Shaping a minibinder against a HEPN domain-containing protein

A protein surface crowded with long, charged side chains poses an awkward problem for a binder. Such groups are flexible and well hydrated, and any contact with them must repay the cost of holding them still and displacing their water. The site studied here, on a HEPN domain-containing protein from unclassified Chloroflexota, was of this kind, with arginines and a lysine set among polar and nonpolar residues in helices and loops.

The target sequence, possibly one domain of the full protein, was: MDWKVQVKTELDLARAAREAGNEGKARVCARRAAGYVIGEYLRQRELPSVRSSAYARLQYLRSLPNISPQVRNVTDHFLVRITPDHTLPVEVDLLSEVRWLAYELLADIIE

The starting design, a minibinder of 74 residues, was: PGRYRRRREELERALRAISRIIRDFERFARRHGLEGDPRAQEIARRLQQIHGIIYVALEIVRELEEEERERAAQ

Predicted complex (target, then binder):
């Protein structure tokens, strides 16, 4: 099982990267955490499994017809291309959004 | 092999190399009692930044590989 362990591991890595000034790396780790959340959501709903990458899972979730505008907006934040200066074009806290996504999709609180 | 495979492999090698350099510098700093020296701390910080830059570049190349596979499947 261990999707929660995988999510917490990536969030810990993202926080460590942020503390070290590596915002680009923090974004990559946060995206991977979101991928684990989405992977579990798809499993629970018995939807077709896509490739295991976070990128593929985010794209697939975004394409589903029944996804709320709020979920769609959050997935778009994770899909924003990493810029050469490693900053987000939008003022968004992806670590908080991973937790929001877990609550919204899975009714689970990630501490 | 895909268009990006060689670039990905180069970045993977670079990431391993910078990881080795970081580890070796940490040992050097300990051996010479430099762990509290601000100049040694600056070097360590910059090496970690280089690691992060390579890490992100590698992720971008992997995204390009994934896009290439998606186009080939359509």
């Amino acid at each position: 099982m261990d999707w929660k362990v995988q999510v917490k591991t990536e969030l810990d890595l993202a926080r460590a990267a942020r503390e070290a000034g590596n915002e680009g790396k923090a974004r990559v780790c946060a995206r991977r955490a979101a991928g684990y959340v989405i992977g579990e959501y798809l499993r629970q709903r018995e939807l077709p499994s896509v490739r295991s990458s976070a990128y593929a899972r985010l794209q697939y979730l975004r394409s589903l017809p029944n996804i709320s505008p709020q979920v769609r907006n959050v997935t778009d934040h994770f899909l924003v291309r990493i810029t050469p200066d490693h900053t987000l074009p939008v003022e968004v806290d992806l670590l908080s959004e991973v937790r929001w996504l877990a609550y919204e999709l899975l009714a689970d609180i990630i501490e | 092999p895909g268009r990006y495979r060689r670039r990905r492999e180069e970045l993977e090698r670079a990431l391993r190399a910078i990881s080795r350099i970081i580890r070796d510098f940490e040992r050097f700093a300990r051996r010479h009692g430099l762990e509290g020296d601000p100049r040694a701390q600056e070097i360590a910080r910059r090496l970690q930044q280089i690691h992060g830059i390579i890490y992100v570049a590698l992720e971008i190349v992997r995204e390009l590989e994934e896009e290439e596979r998606e186009r080939a499947a359509q």

All structures and outcomes came from computational assessment of the interface, and none was measured in the laboratory. Each trial was made from, and compared with, the best design so far, called the reference. Every mutation lay in the binder's second helix.

The first trial, Tyr55→Trp + Glu59→Lys, came out behind the starting design in the prediction. It enlarged an aromatic ring and reversed a charge one helical turn away. Neither this variant nor the starting design could be placed reliably on the target, so no contacts could account for the difference.

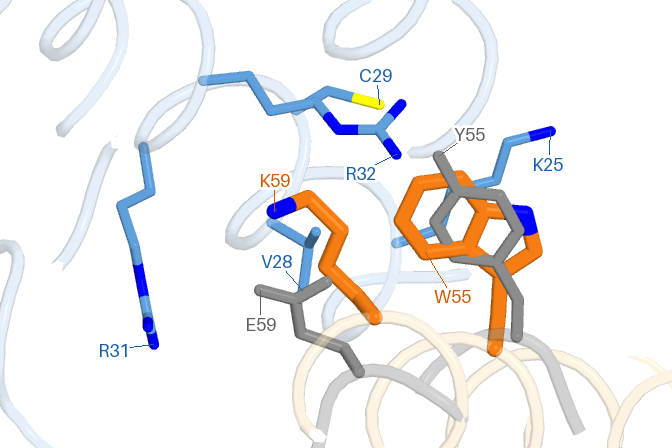
Binder Tyr55→Trp + Glu59→Lys, with old side chains in gray, new ones in orange, and target Lys25, Val28, Cys29, Arg31 and Arg32 in blue. Only one of the repeated predictions is pictured each time, with dashes for its possible hydrogen bonds; only those that persist from model to model count as bonds in the text.

With Ile53→Arg, in the second trial, computed binding stayed about the same. Exchanging a branched hydrocarbon for a long cation left the binding mode unresolved, and the mutation was not kept.

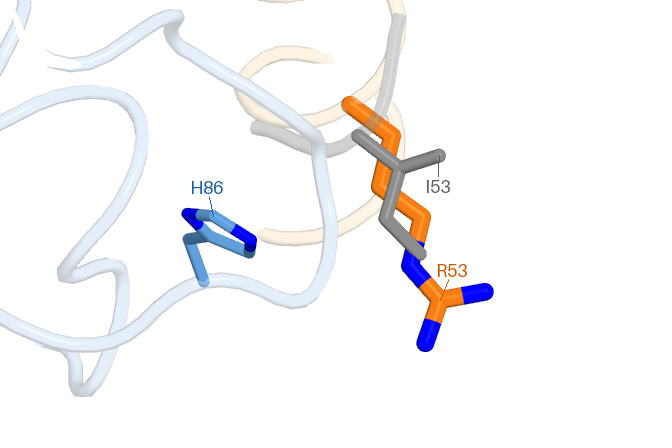
Binder Ile53→Arg beside target His86.

In the third trial, Glu59→Gln + Glu63→Arg lowered predicted affinity. Two acids gave way to an amide and a base, a shift that might have been unwelcome at a positive site, although there was no dependable model of the complex to confirm this.

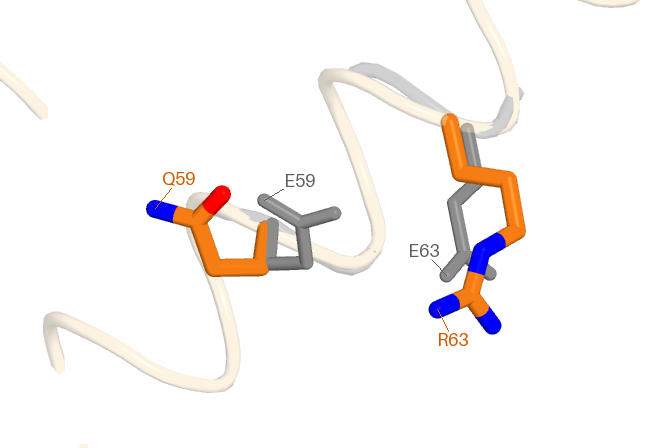
Binder Glu59→Gln + Glu63→Arg, with the old binder superimposed on the new pose and no target residue near enough to draw.

The fourth trial combined Tyr55→His + Glu59→Ile, and computed binding went down. The ring became smaller and a carboxylate became a hydrocarbon, but the binder's placement remained too uncertain to interpret either change.

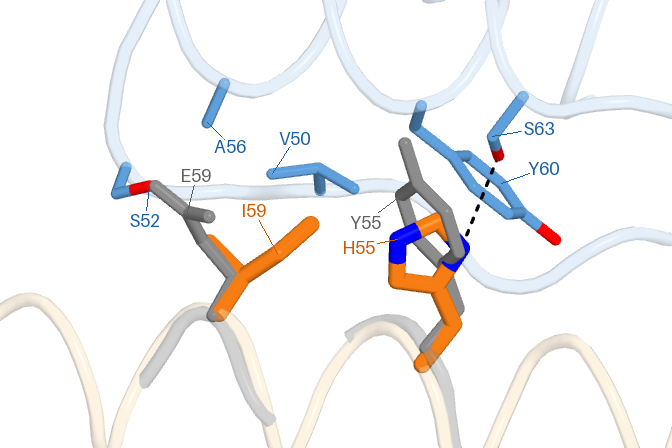
Binder Tyr55→His + Glu59→Ile near target Val50, Ser52, Ala56, Tyr60 and Ser63, with the old binder overlaid on the new pose.

His51→Tyr + Tyr55→Glu, the fifth trial, also fell behind in the prediction. In effect it moved the tyrosine one turn back and put an acid in its place. The extra negative charge did not produce a well-defined complex.

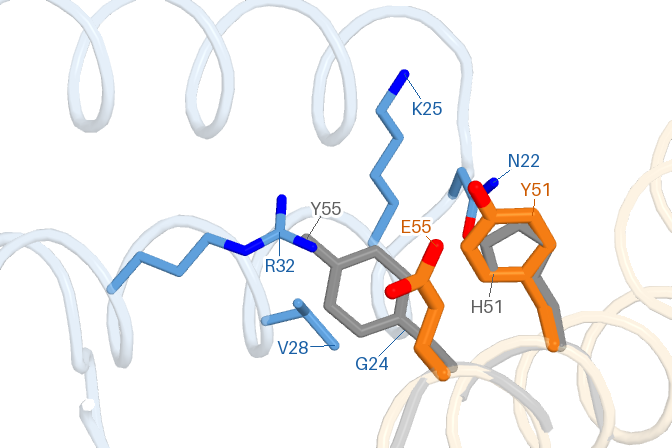
Binder His51→Tyr + Tyr55→Glu near target Asn22, Gly24, Lys25, Val28 and Arg32, with the old binder overlaid on the new pose.

The sixth trial, Glu59→Gln + Glu66→Met, gave lower predicted affinity. Both mutations removed a charge while retaining a flexible side chain of similar length. Again there were no trustworthy contacts to compare.

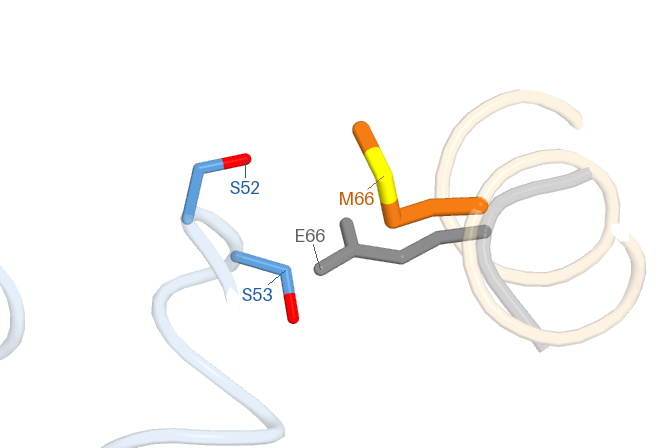
Binder Glu66→Met near target Ser52 and Ser53, with the old binder superimposed on the new pose.

For Glu59→Tyr + Glu66→Tyr, in the seventh trial, computed binding went down. Tyrosine rings can stack against arginine, but supplying them here did not settle the binder on the target. The starting design remained the reference.

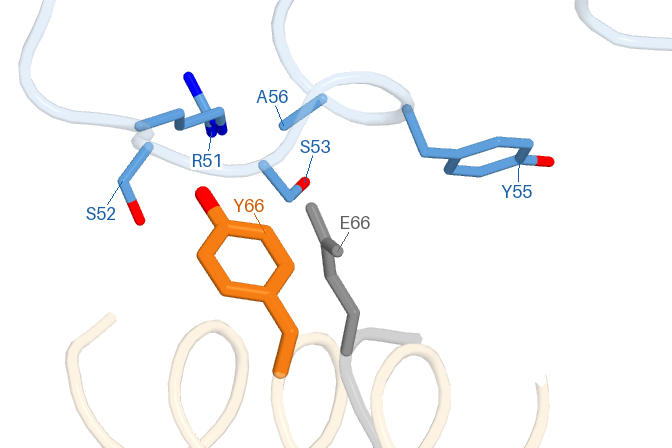
Binder Glu66→Tyr with target Arg51, Ser52, Ser53, Tyr55 and Ala56.

The eighth trial, Ile53→Met + Glu59→Asp, came out far ahead in the prediction. The binder now adopted a well-defined position, in which its Asp59 rested against target Val28 and formed a salt bridge with target Arg32. Binder Met53 made no lasting contact. Aspartate carries the charge of glutamate on a chain one methylene shorter, so it may have fitted better beside the target helix, with less flexibility to lose on pairing. The design with both mutations became the reference.

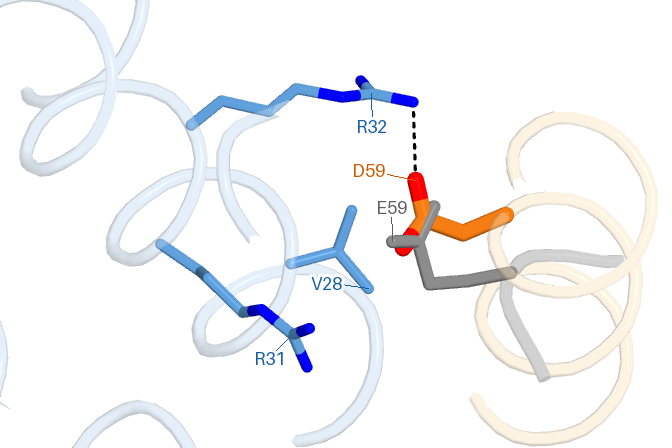
Binder Glu59→Asp with target Val28, Arg31 and Arg32.

In the ninth trial, the reversion Met53→Ile left predicted affinity essentially unchanged. Neither side chain engaged the target consistently. Because this variant differed from the starting design only by Asp59, it identified the shortened acid as the source of the preceding gain. The reference kept Met53.

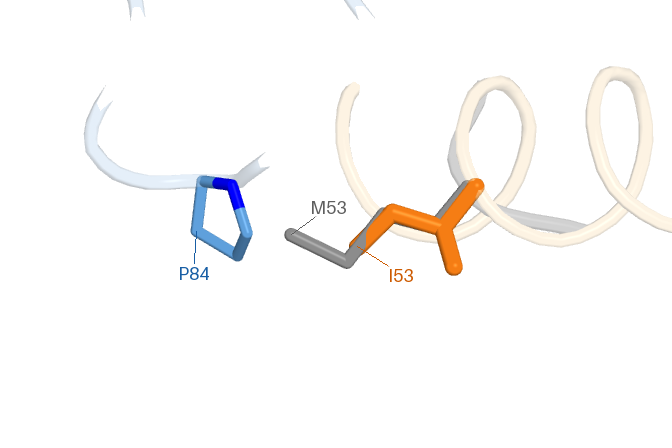
Binder Met53→Ile beside target Pro84.

Tyr55→Trp, tested alone in the tenth trial, brought computed binding down. Binder Tyr55 had lain against target Lys25 and Val28 and formed a hydrogen bond with target Arg32. Tryptophan preserved the packing but no longer engaged that arginine, which plausibly contributed to the decline. New hydrogen bonds from binder Glu66 to target Ser52, and from binder Glu70 to the backbone of the same serine, did not compensate.

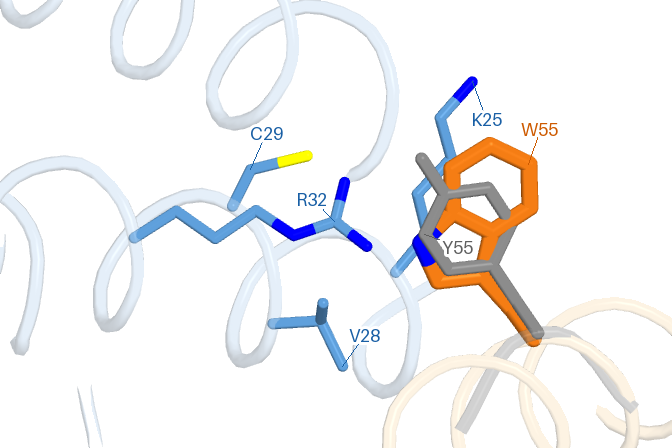
Binder Tyr55→Trp among target Lys25, Val28, Cys29 and Arg32.

The eleventh trial paired Glu63→Val + Glu70→Trp, and predicted affinity was far lower. Binder Glu63 had formed salt bridges with target Arg31 and Arg81, whereas valine retained only the packing against the target's own Tyr55. Binder Glu70 had lain along target Arg51 and paired with its charge, whereas tryptophan found no stable partner. Releasing these arginines together was a likely cause, but the share of each mutation could not be separated.

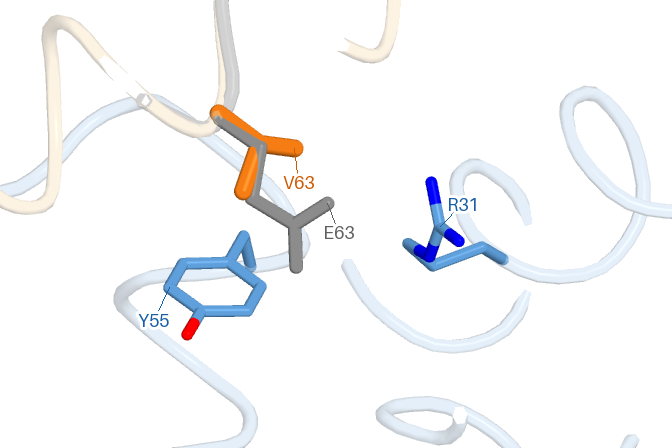
Binder Glu63→Val near target Arg31 and Tyr55, with the old binder overlaid on the new pose.

With Ala57→Arg, in the twelfth trial, computed binding went up. Neither residue held a persistent contact with the target, so direct interactions did not explain the result. Elsewhere, binder Val56 met target Ile82, binder Asp59 gained a salt bridge to target Arg31, and binder Glu63 gained a hydrogen bond to target Ser53. The arginine may therefore have acted indirectly, by adjusting how the helix sat. It was carried forward.

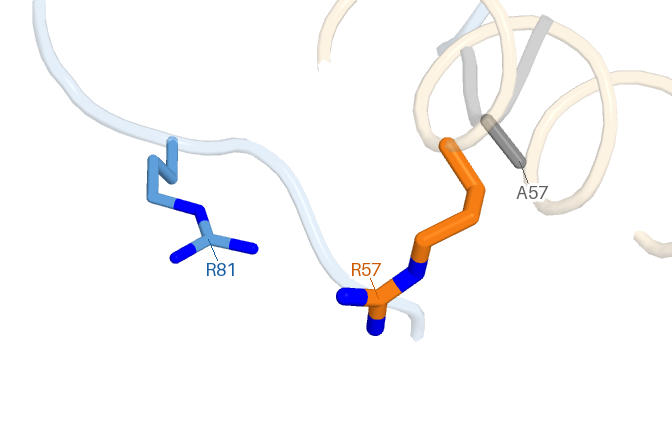
Binder Ala57→Arg beside target Arg81.

The thirteenth trial, Glu63→Ile, finished about level with the reference in the prediction. In this reference, binder Glu63 paired with target Arg51, hydrogen-bonded to target Ser53 and leaned on target Tyr55. Isoleucine kept only the last of these contacts. The polar interactions may have been worth little after the cost of shedding water, or nonpolar packing may have offset their loss. Glu63 stayed.

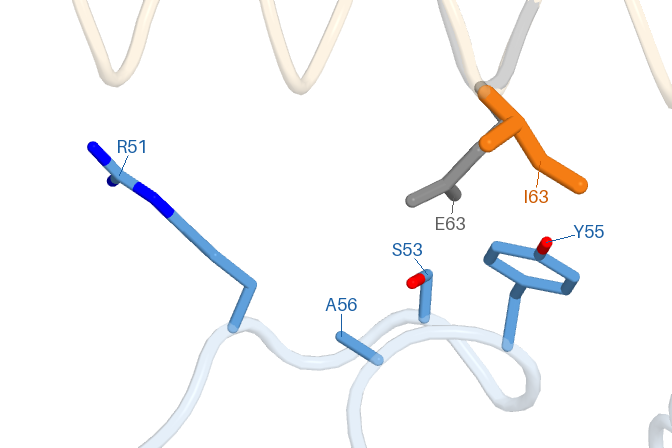
Binder Glu63→Ile with target Arg51, Ser53, Tyr55 and Ala56.

Gln48→Arg + Glu70→Ile, the fourteenth trial, sent computed binding sharply down. Binder Gln48 had fitted against target Ala20 and Asn22, with hydrogen bonds to the asparagine that included a backbone interaction. Arginine touched only the alanine. At the other end of the interface, binder Ile70 lost hold of target Arg51. The helix had probably been loosened at both ends, though neither mutation was tested alone.

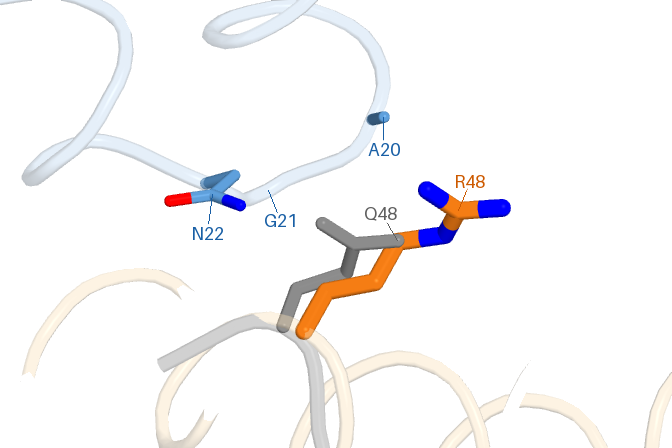
Binder Gln48→Arg with target Ala20, Gly21 and Asn22.

In the fifteenth trial, Ile60→Glu + Glu70→Tyr gave higher predicted affinity. Binder Ile60 had had no regular partner, whereas the new glutamate formed a salt bridge with Arg81 in a target loop. Binder Tyr70 gave up the salt bridge to target Arg51 but still lay against it, as a flat ring can against arginine. The gain might have come from the new charge pair, the ring or both, and both mutations entered the reference.

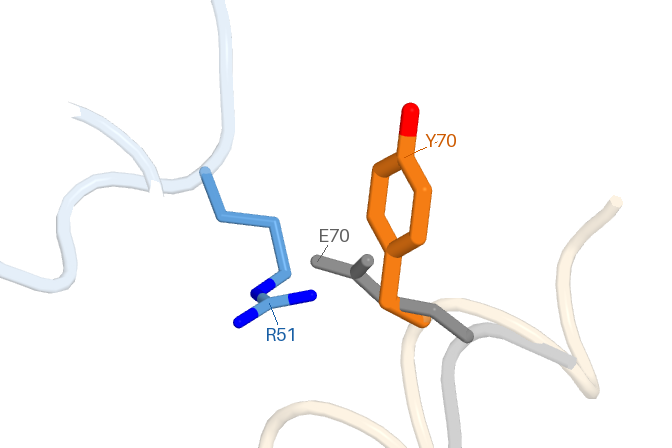
Binder Glu70→Tyr beside target Arg51.

The sixteenth trial, Tyr55→Phe, made little difference to computed binding. Without its hydroxyl, the binder's ring lost the hydrogen bond to target Arg32 but packed against that residue instead, while remaining on target Lys25 and Val28. The salt bridge from binder Asp59 to target Arg31 also disappeared. This suggested that the fit of the ring mattered more than either polar contact. Tyrosine was retained.

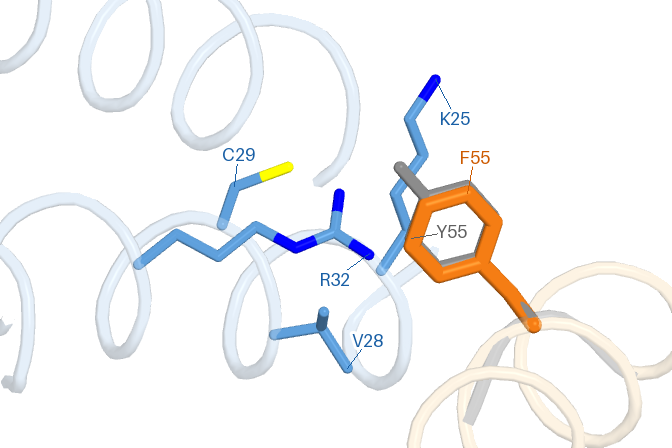
Binder Tyr55→Phe among target Lys25, Val28, Cys29 and Arg32.

His51→Arg + Tyr55→Asp, in the seventeenth trial, came out far behind in the prediction. Binder His51 had hydrogen-bonded to target Asn22, which its replacement only grazed. Binder Asp55 bonded to that asparagine and still touched target Lys25, but left target Val28 and Arg32. Binder Gln48 also lost its grip on target Asn22 and met target Gly21 instead. Both the missing ring and the disrupted hydrogen bonds could have contributed.

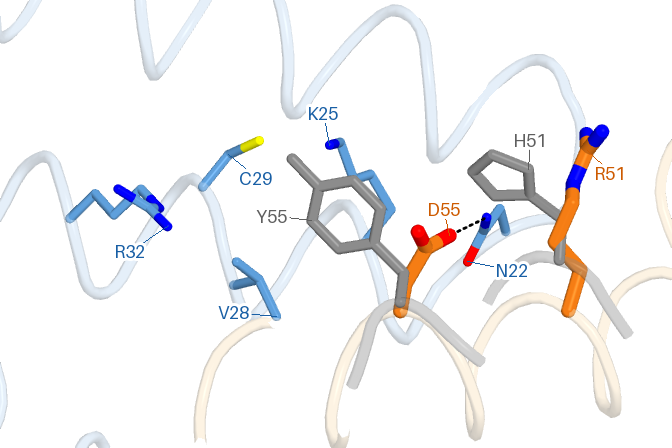
Binder His51→Arg + Tyr55→Asp with target Asn22, Lys25, Val28, Cys29 and Arg32.

The eighteenth trial, Gln48→Phe + Glu63→Gln, left predicted affinity much lower. Phenylalanine still covered target Ala20 and Asn22, but the hydrogen bonds to the asparagine were gone. Binder Gln63 stayed on target Tyr55 while losing the links to target Arg51 and Ser53. Since isoleucine had shed those same links without penalty, position 48 was the likelier cause, although the paired mutations left this unproven.

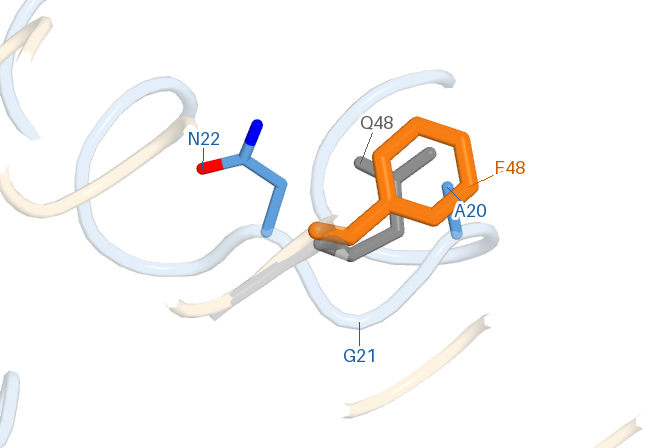
Binder Gln48→Phe with target Ala20, Gly21 and Asn22.

The best design overall came from the fifteenth trial and carried Ile53→Met + Ala57→Arg + Glu59→Asp + Ile60→Glu + Glu70→Tyr. It stood far ahead of the starting design in the prediction, with a confidently modelled interface.

Its sequence was: PGRYRRRREELERALRAISRIIRDFERFARRHGLEGDPRAQEIARRLQQIHGMIYVRLDEVRELEEEERYRAAQ

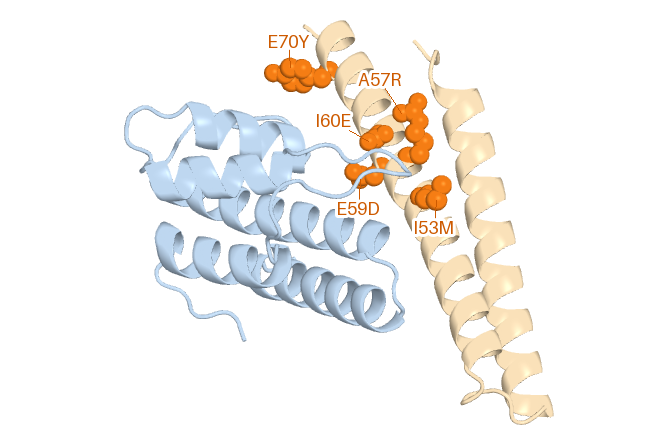
The whole final complex, with the target in pale blue, the binder in pale orange and the side chains that differ from the start as orange spheres.

Taken together, the predictions favored a single helical face with neutral polar groups at one end, acids in the middle and well-fitted rings on either side of them. The clearest preference was for aspartate at binder position 59, against target Val28, Arg31 and Arg32, where even glutamate fared far worse. Position 55 suited tyrosine or phenylalanine, spanning target Lys25, Val28 and Arg32. Binder Gln48, His51 and the backbone of Gly52 supplied hydrogen bonds to target Asn22, while binder Val56 covered target Gly24. Glutamate at 60, facing target Arg81, and tyrosine at 70, against target Arg51, were favored as a pair. Arginine at 57 helped without a direct contact, and positions 53 and 63 tolerated isoleucine.

The predictions disfavored tryptophan at binder position 55. On the weaker evidence of paired mutations, they also argued against replacing that ring with an acid, putting arginine or phenylalanine at 48 or arginine at 51, and giving position 70 a side chain that left target Arg51 untouched. Negative charge alone was not enough for this basic site, and predicted binding appeared to depend on the length and placement of each acid and on keeping the neighbouring ring and hydrogen bonds in place.